Our target is the enhancer of rudimentary homolog from Coccomyxa: MEKSHTIVLIQRTQAKNSRTFLDYESLSGAVDGICALFERDLKEKYPHQRELTYDVQQLFTWLDRLHDLSALVFDARLTAYLPFNKAWVKEKMLKQLQRQAGVR

Our starting binder is a nanobody: QVQLVESGGGLVQAGGSLRLSCAASGSIISIFDVGWYRQAPGKQRDFLAVIYRGGSIDYADSVKGRFTISRDNAKNTAYLQMNSLKVEDTAVYYCAARVLGLEIKIYWGQGTQVTVSS

The predicted pose of the binder on its target:
């Protein structure tokens, strides 16, 4: 499961030409990659701050401003990609961030 | 606090190579994601590469095959080896480290200038 190829589908604005996708070797990599997109936006908003801090609510607010976000996760038993919506993605992100916080 | 300092930038001819270093100091810097970014004047900061704490690596398509990210945990340093440099690679290069916790912290270096001349 951890090495399930994951495709993140993003539409940033209402414009259809803002559609793109990002692919990752795992679901955990996809979660990290989505966080990195938000972190890049934060750095552009606060370009002079050397340390930026956010919590999960800020991340989820940012995700909700995207016009669309979903994921396709490869299932080896089906030899097919399963589709998941934004709410499912948020749940996986929260669980991963909580687990990583316990590591220090 | 984590402090990041980039070094190794400079002037190089097109086709040449540079190795950038991102030295980390502070109380908790061991197994975090480290990434490289660049920003040309008037443009957004672009993602280049990241090395995750588990050892996996991801590259932007624009630099795949030319740039290599690595880390040396004994020296608390990450590296970006840049080969086959092009004039379009001219930018200020930044490293960033992500520290996970109940709040997520991102630390950025001050940047190092890379100028590629024809």
């Amino acid at each position: 499961m951890e090495k399930s190829h994951t495709i993140v589908l993003i539409q940033r604005t209402q414009a259809k030409n803002s559609r793109t996708f990002l692919d990752y070797e795992s679901l955990s990599g996809a979660v990290d990659g989505i966080c990195a997109l938000f972190e890049r936006d934060l750095k552009e908003k606060y370009p002079h701050q050397r340390e930026l801090t956010y919590d999960v609510q800020q991340l989820f607010t940012w995700l909700d401003r995207l016009h669309d976000l979903s994921a396709l996760v490869f299932d080896a038993r089906l030899t097919a990609y399963l589709p998941f919506n934004k709410a499912w993605v948020k749940e996986k992100m929260l669980k991963q961030l909580q687990r990583q916080a316990g590591v220090r | 606090q984590v402090q990041l300092v980039e070094s190794g930038g400079g002037l190089v001819q097109a086709g040449g190579s540079l190795r950038l270093s991102c030295a980390a100091s502070g109380s908790i810097i061991s197994i975090f994601d480290v990434g490289w970014y660049r920003q040309a004047p008037g443009k957004q900061r672009d993602f280049l590469a990241v090395i995750y704490r588990g050892g996996s690596i991801d590259y932007a398509d624009s630099v795949k095959g030319r740039f290599t990210i690595s880390r040396d945990n004994a020296k608390n340093t990450a590296y970006l080896q840049m080969n086959s440099l092009k004039v379009e690679d001219t930018a200020v290069y930044y490293c960033a480290a992500r520290v996970l916790g109940l709040e997520i912290k991102i630390y950025w270096g001050q940047g190092t200038q890379v100028t590629v001349s024809s």

The site combines a target strand, Glu51 to Asp55, with nearby helices bearing Asp32, Glu39, Leu97 and Gln100. The binder's CDR3 loop pairs with that strand, backbone to backbone. Numbering runs sequentially along each chain, without an antibody scheme.

All structures and outcomes here are computed, and no experiment supports them. Each design is built from, and compared with, the best so far: the current lead.

## Design 1: CDR2 and CDR3

We begin with Tyr52Gln and Ile104Phe. The binder's Tyr52 rests against target Asp32, while Ile104 touches target Tyr54 and Leu97 and hydrogen-bonds to Tyr54 through the backbone. Predicted affinity is lower. No reliable binding pose emerges; phenylalanine may crowd the strand, but either swap could be responsible.

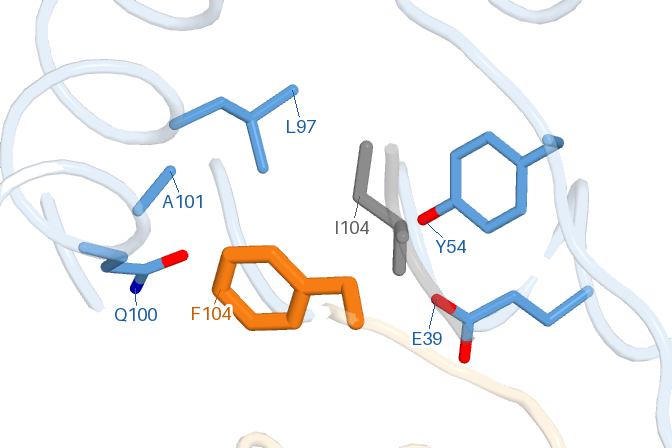
Ile104Phe near target Tyr54 and Leu97, with the old side chain gray, the new one orange and target residues blue. Each close-up shows one of several predicted models, with close polar atoms joined by dashes; the text goes by what most predictions agree on, which may be fewer bonds.

## Design 2: the same pair

Now we try Tyr52Lys and Ile104Val, at those same contacts with target Asp32, Tyr54 and Leu97. The modelled interface improves greatly, making this the current lead. Lys52 forms a salt bridge with Asp32, while Val104 keeps its hold on Tyr54 but leaves Leu97. Charge pairing is a plausible reason, though the swaps share the credit.

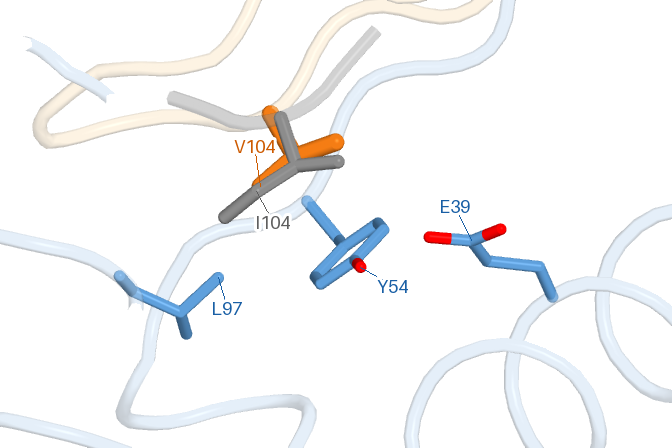
Ile104Val beside target Tyr54 and Leu97.

## Design 3: an isomer

Next comes Ile106Leu. The binder's Ile106 lies against target Glu39 and makes a backbone hydrogen bond with target Leu52. This design is inferior by the score. Leucine keeps both interactions and adds packing against Leu52, while elsewhere binder Arg53 replaces Phe32 against target Gln100. These contacts don't readily explain the decline.

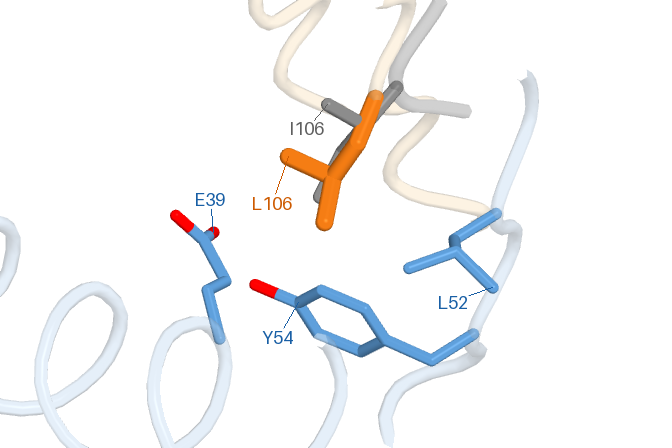
Ile106Leu among target Glu39, Leu52 and Tyr54.

## Design 4: along CDR3

Leu102Phe comes with Ile106Thr. Binder Leu102 only grazes target Asp55 and Val56; Ile106 meets target Glu39 and Leu52. Predicted affinity is much lower, and the binder finds no convincing placement. Threonine offers less hydrophobic surface and phenylalanine needs more room, so either could unsettle the loop.

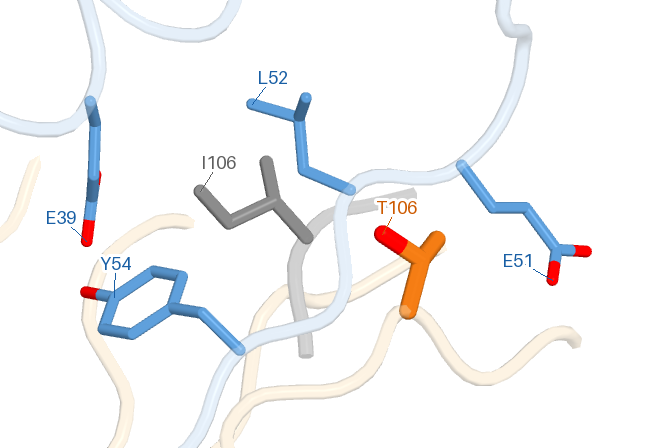
Ile106Thr near target Glu39, Leu52 and Tyr54.

## Design 5: a charge at 106

Ile106Arg puts a positive charge where isoleucine touches target Glu39. The modelled interface deteriorates sharply, leaving no trustworthy pose. Despite the acid nearby, this position probably needs compact hydrophobic packing, which a long, charged side chain supplies poorly.

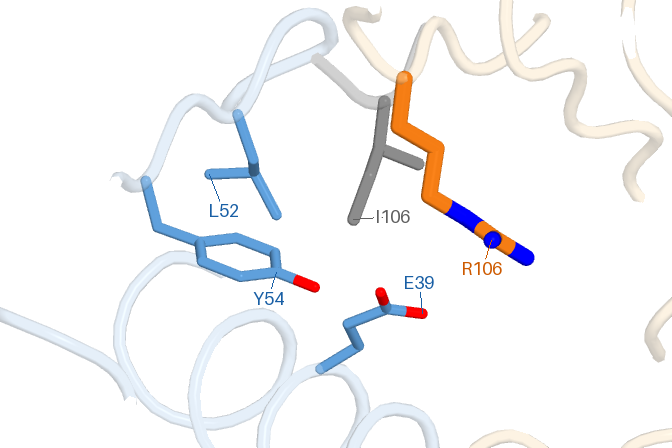
Ile106Arg, laid onto the earlier design's pose, with target Glu39, Leu52 and Tyr54.

## Design 6: a ring in CDR1

Phe32Trp enlarges the binder ring that leans on target Gln100. Predicted affinity is lower. Trp32 makes no lasting target contact, and binder Gln44 stops packing against target Glu44, although binder Leu102 and Trp108 gain contacts. The larger ring may fit less comfortably here.

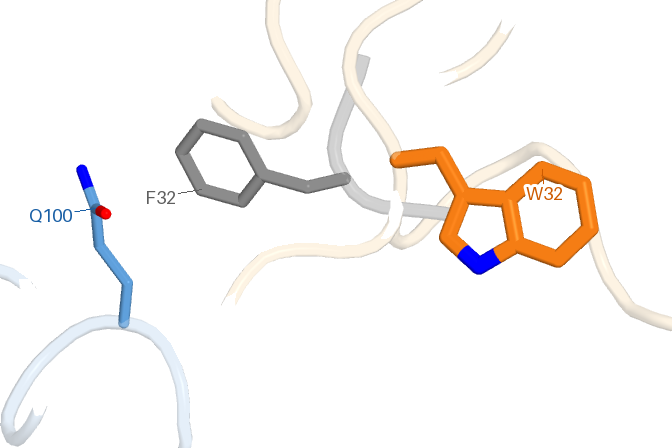
Phe32Trp with target Gln100.

## Design 7: proline at 106

Ile106Pro alters the residue whose backbone pairs with target Leu52. By the score it is far inferior, with no dependable pose. Proline lacks an amide hydrogen and restricts the backbone, both of which likely disrupt strand pairing.

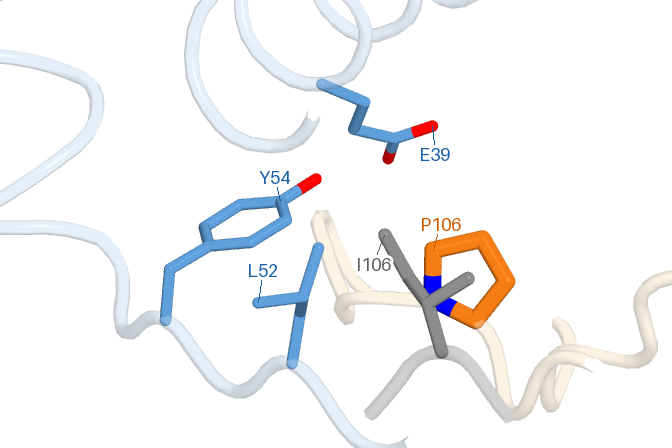
Ile106Pro, laid onto the earlier design's pose, near target Glu39, Leu52 and Tyr54.

## Design 8: an aromatic at 106

Ile106Phe keeps a hydrophobic side chain where isoleucine meets target Glu39 and Leu52. The modelled interface deteriorates badly, and the binder's placement becomes uncertain. Hydrophobicity alone appears insufficient: a broad, rigid ring may not fit between the target's helix and strand.

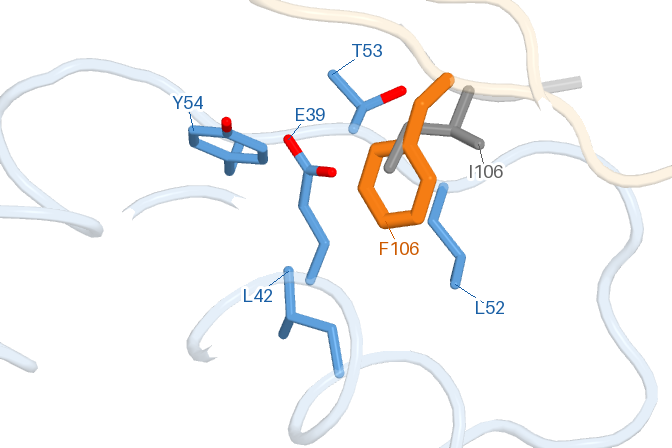
Ile106Phe among target Glu39, Leu42, Leu52 and Tyr54.

## Design 9: early in CDR3

Val99Leu lengthens a binder residue that has no consistent target contact. Predicted affinity is higher, and this becomes the current lead. Leu99 reaches target Arg104. Binder Arg53 gains a hydrogen bond to the backbone of target Gln100, and Leu102 settles against target Leu97 and Gln98, while Phe32 leaves Gln100. The extra reach seems to help seat the binder against this helix.

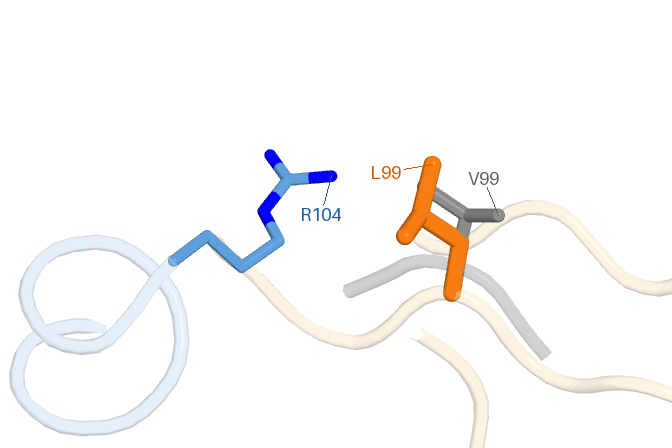
Val99Leu with target Arg104.

## Design 10: CDR1 and CDR3

Ile28Ser accompanies Ile106Leu. Binder Ile28 has no stable contact with the target, whereas Ile106 meets target Glu39 and Leu52. The result is far inferior by the score. Ser28 also stays clear, Leu106 adds packing on Leu52, and binder Trp108 loses a hydrogen bond to target Arg50. Such modest changes hardly explain so large a drop.

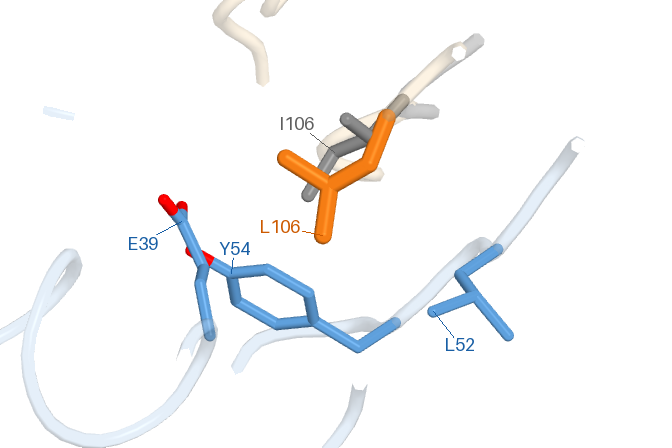
Ile106Leu beside target Glu39, Leu52 and Tyr54.

## Design 11: positions 53 and 106

Here Arg53Phe joins Ile106Leu. Binder Arg53 hydrogen-bonds to the backbone of target Gln100 and packs against Gln100 and Val103; Ile106 again meets target Glu39 and Leu52. Predicted affinity is much lower. The pose moves, Phe53 has no steady partner, Leu106 merely brushes target Glu51, and binder Leu102 loses its helix packing. Phenylalanine cannot donate arginine's hydrogen bond, which may remove an anchor.

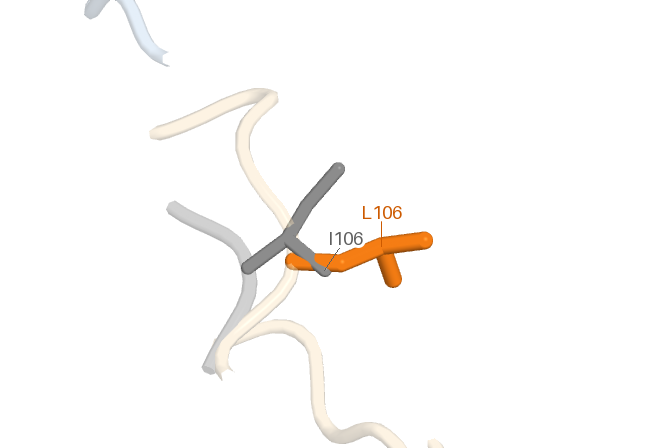
Ile106Leu, with the old binder laid onto the new pose and no target residue close enough to draw.

## Design 12: neighbours in CDR3

Ile106Tyr and Tyr107Asn change adjacent binder residues, the first touching target Glu39 and Leu52, the second target Glu51. The modelled interface deteriorates severely, and no credible pose remains. Tyrosine may crowd position 106 as phenylalanine seemed to, though losing the ring at 107 could also contribute.

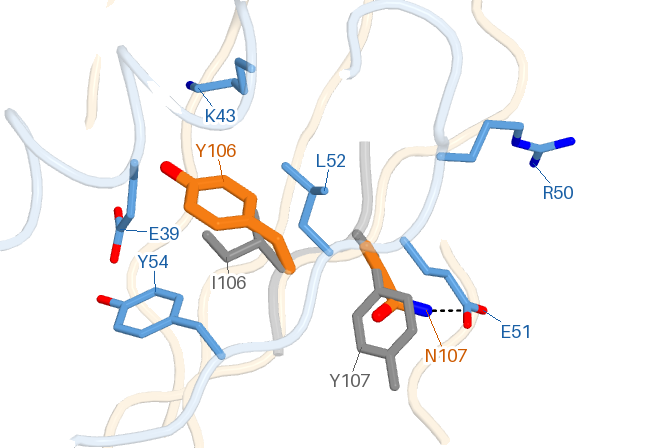
Ile106Tyr and Tyr107Asn near target Glu39, Glu51, Leu52 and Tyr54.

## Design 13: leucine alone

We apply Ile106Leu by itself, now with Leu99 present, at the same contact with target Glu39 and Leu52. Predicted affinity is essentially unchanged, so the current lead stays. Leucine preserves isoleucine's interactions and also packs against Leu52.

This suggests that the large losses in designs 10 and 11 come from Ile28Ser and Arg53Phe, at least alongside Leu106. Ile28 may support the binder's own loop structure.

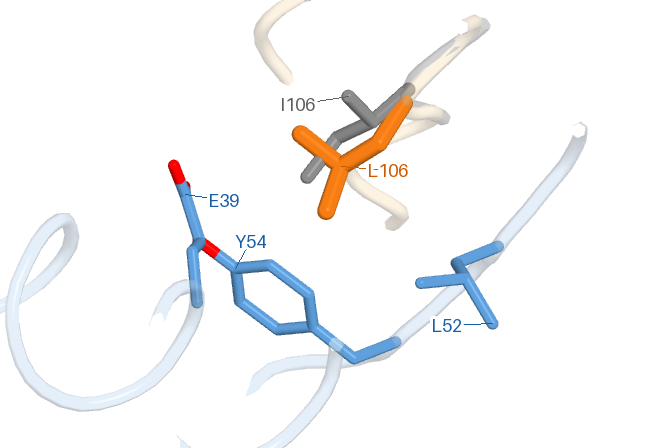
Ile106Leu with target Glu39, Leu52 and Tyr54.

## Design 14: a polar residue at 102

Leu102Gln replaces a binder residue that packs against target Leu97 and Gln98 and shares a backbone hydrogen bond with target Val56. It is inferior by the score. Gln102 loses these contacts and just skims target Asp55 and Ala101. A polar amide probably suits this partly hydrophobic patch less well than leucine.

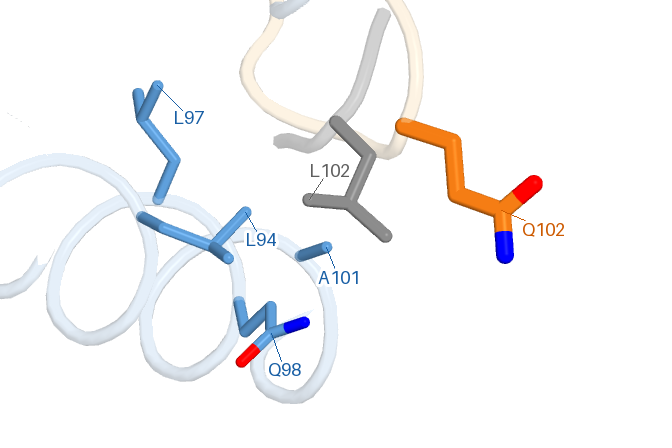
Leu102Gln near target Leu94, Leu97, Gln98 and Ala101.

## Design 15: a hydrophobic residue at 52

Lys52Ile changes the binder's salt-bridge partner for target Asp32. Predicted affinity is far lower. Ile52 makes no sustained contact, and binder Asp33 now sits close to the like-charged Asp32. Lysine thus seems both to attract the target's acid and to offset repulsion from the binder's own.

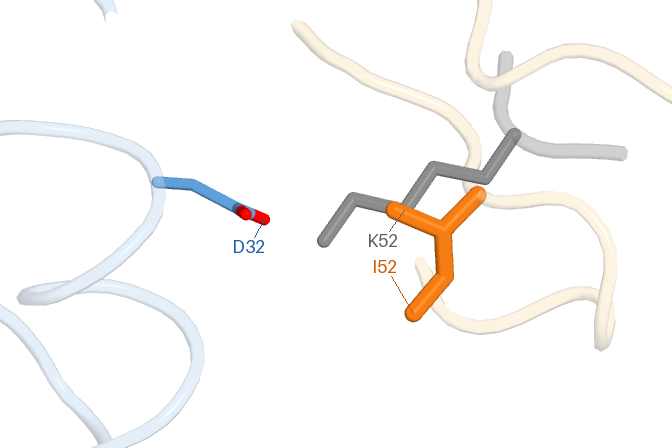
Lys52Ile with target Asp32.

## Design 16: two acids

Lys52Glu is paired with Glu103Asp. Binder Lys52 bridges to target Asp32, and Glu103 lies against target Thr53. The modelled interface deteriorates greatly, with no well-supported pose. Glutamate would likely repel Asp32, though the shorter side chain at 103 may also matter.

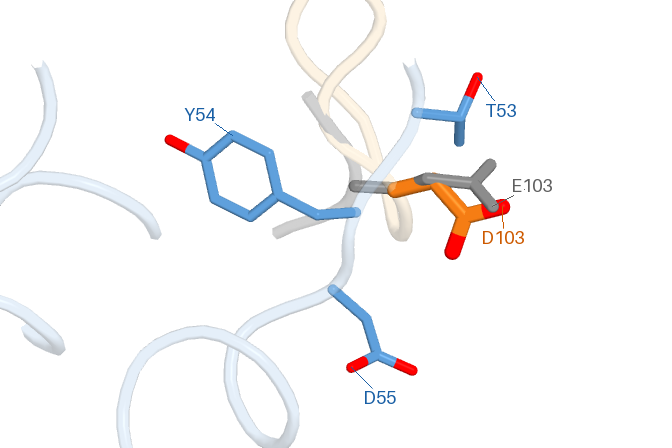
Glu103Asp near target Thr53, Tyr54 and Asp55.

## What the target wants

The best overall is design 9, carrying Tyr52Lys, Val99Leu and Ile104Val: QVQLVESGGGLVQAGGSLRLSCAASGSIISIFDVGWYRQAPGKQRDFLAVIKRGGSIDYADSVKGRFTISRDNAKNTAYLQMNSLKVEDTAVYYCAARLLGLEVKIYWGQGTQVTVSS

Its predicted affinity is much higher than at the start, and its modelled interface is moderately confident.

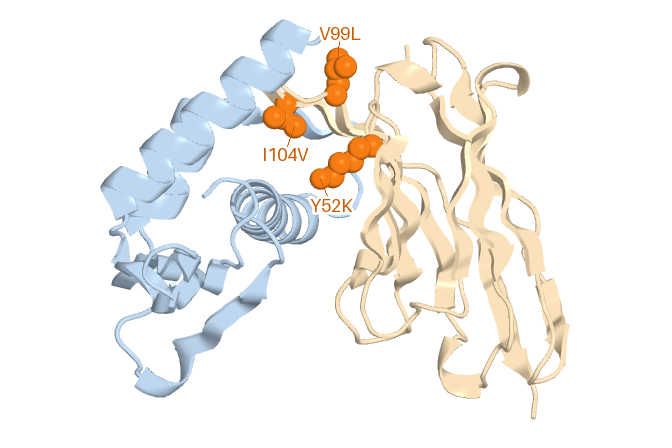
The final complex, target pale blue and binder pale orange, with side chains changed from the start as orange spheres.

The predictions favor a CDR3 that extends the target's strand, with binder positions 102, 104, 106 and 108 pairing with the backbone of target Val56, Tyr54, Leu52 and Arg50. Position 106 prefers a medium aliphatic side chain, isoleucine or, depending on context, leucine. Valine serves at 104, though it is never tested alone.

The target's acids call for positive partners: binder Lys52 for Asp32, and Arg98, untested here, for Glu39. Around the target's last helix, the predictions favor leucines at binder positions 99 and 102, and arginine at 53 to bond with target Gln100.

They argue against proline, arginine or aromatic rings at binder position 106, removing the positive charge at 52, glutamine at 102 and tryptophan at 32. Binder Ile28 also appears worth keeping, even without a steady target contact.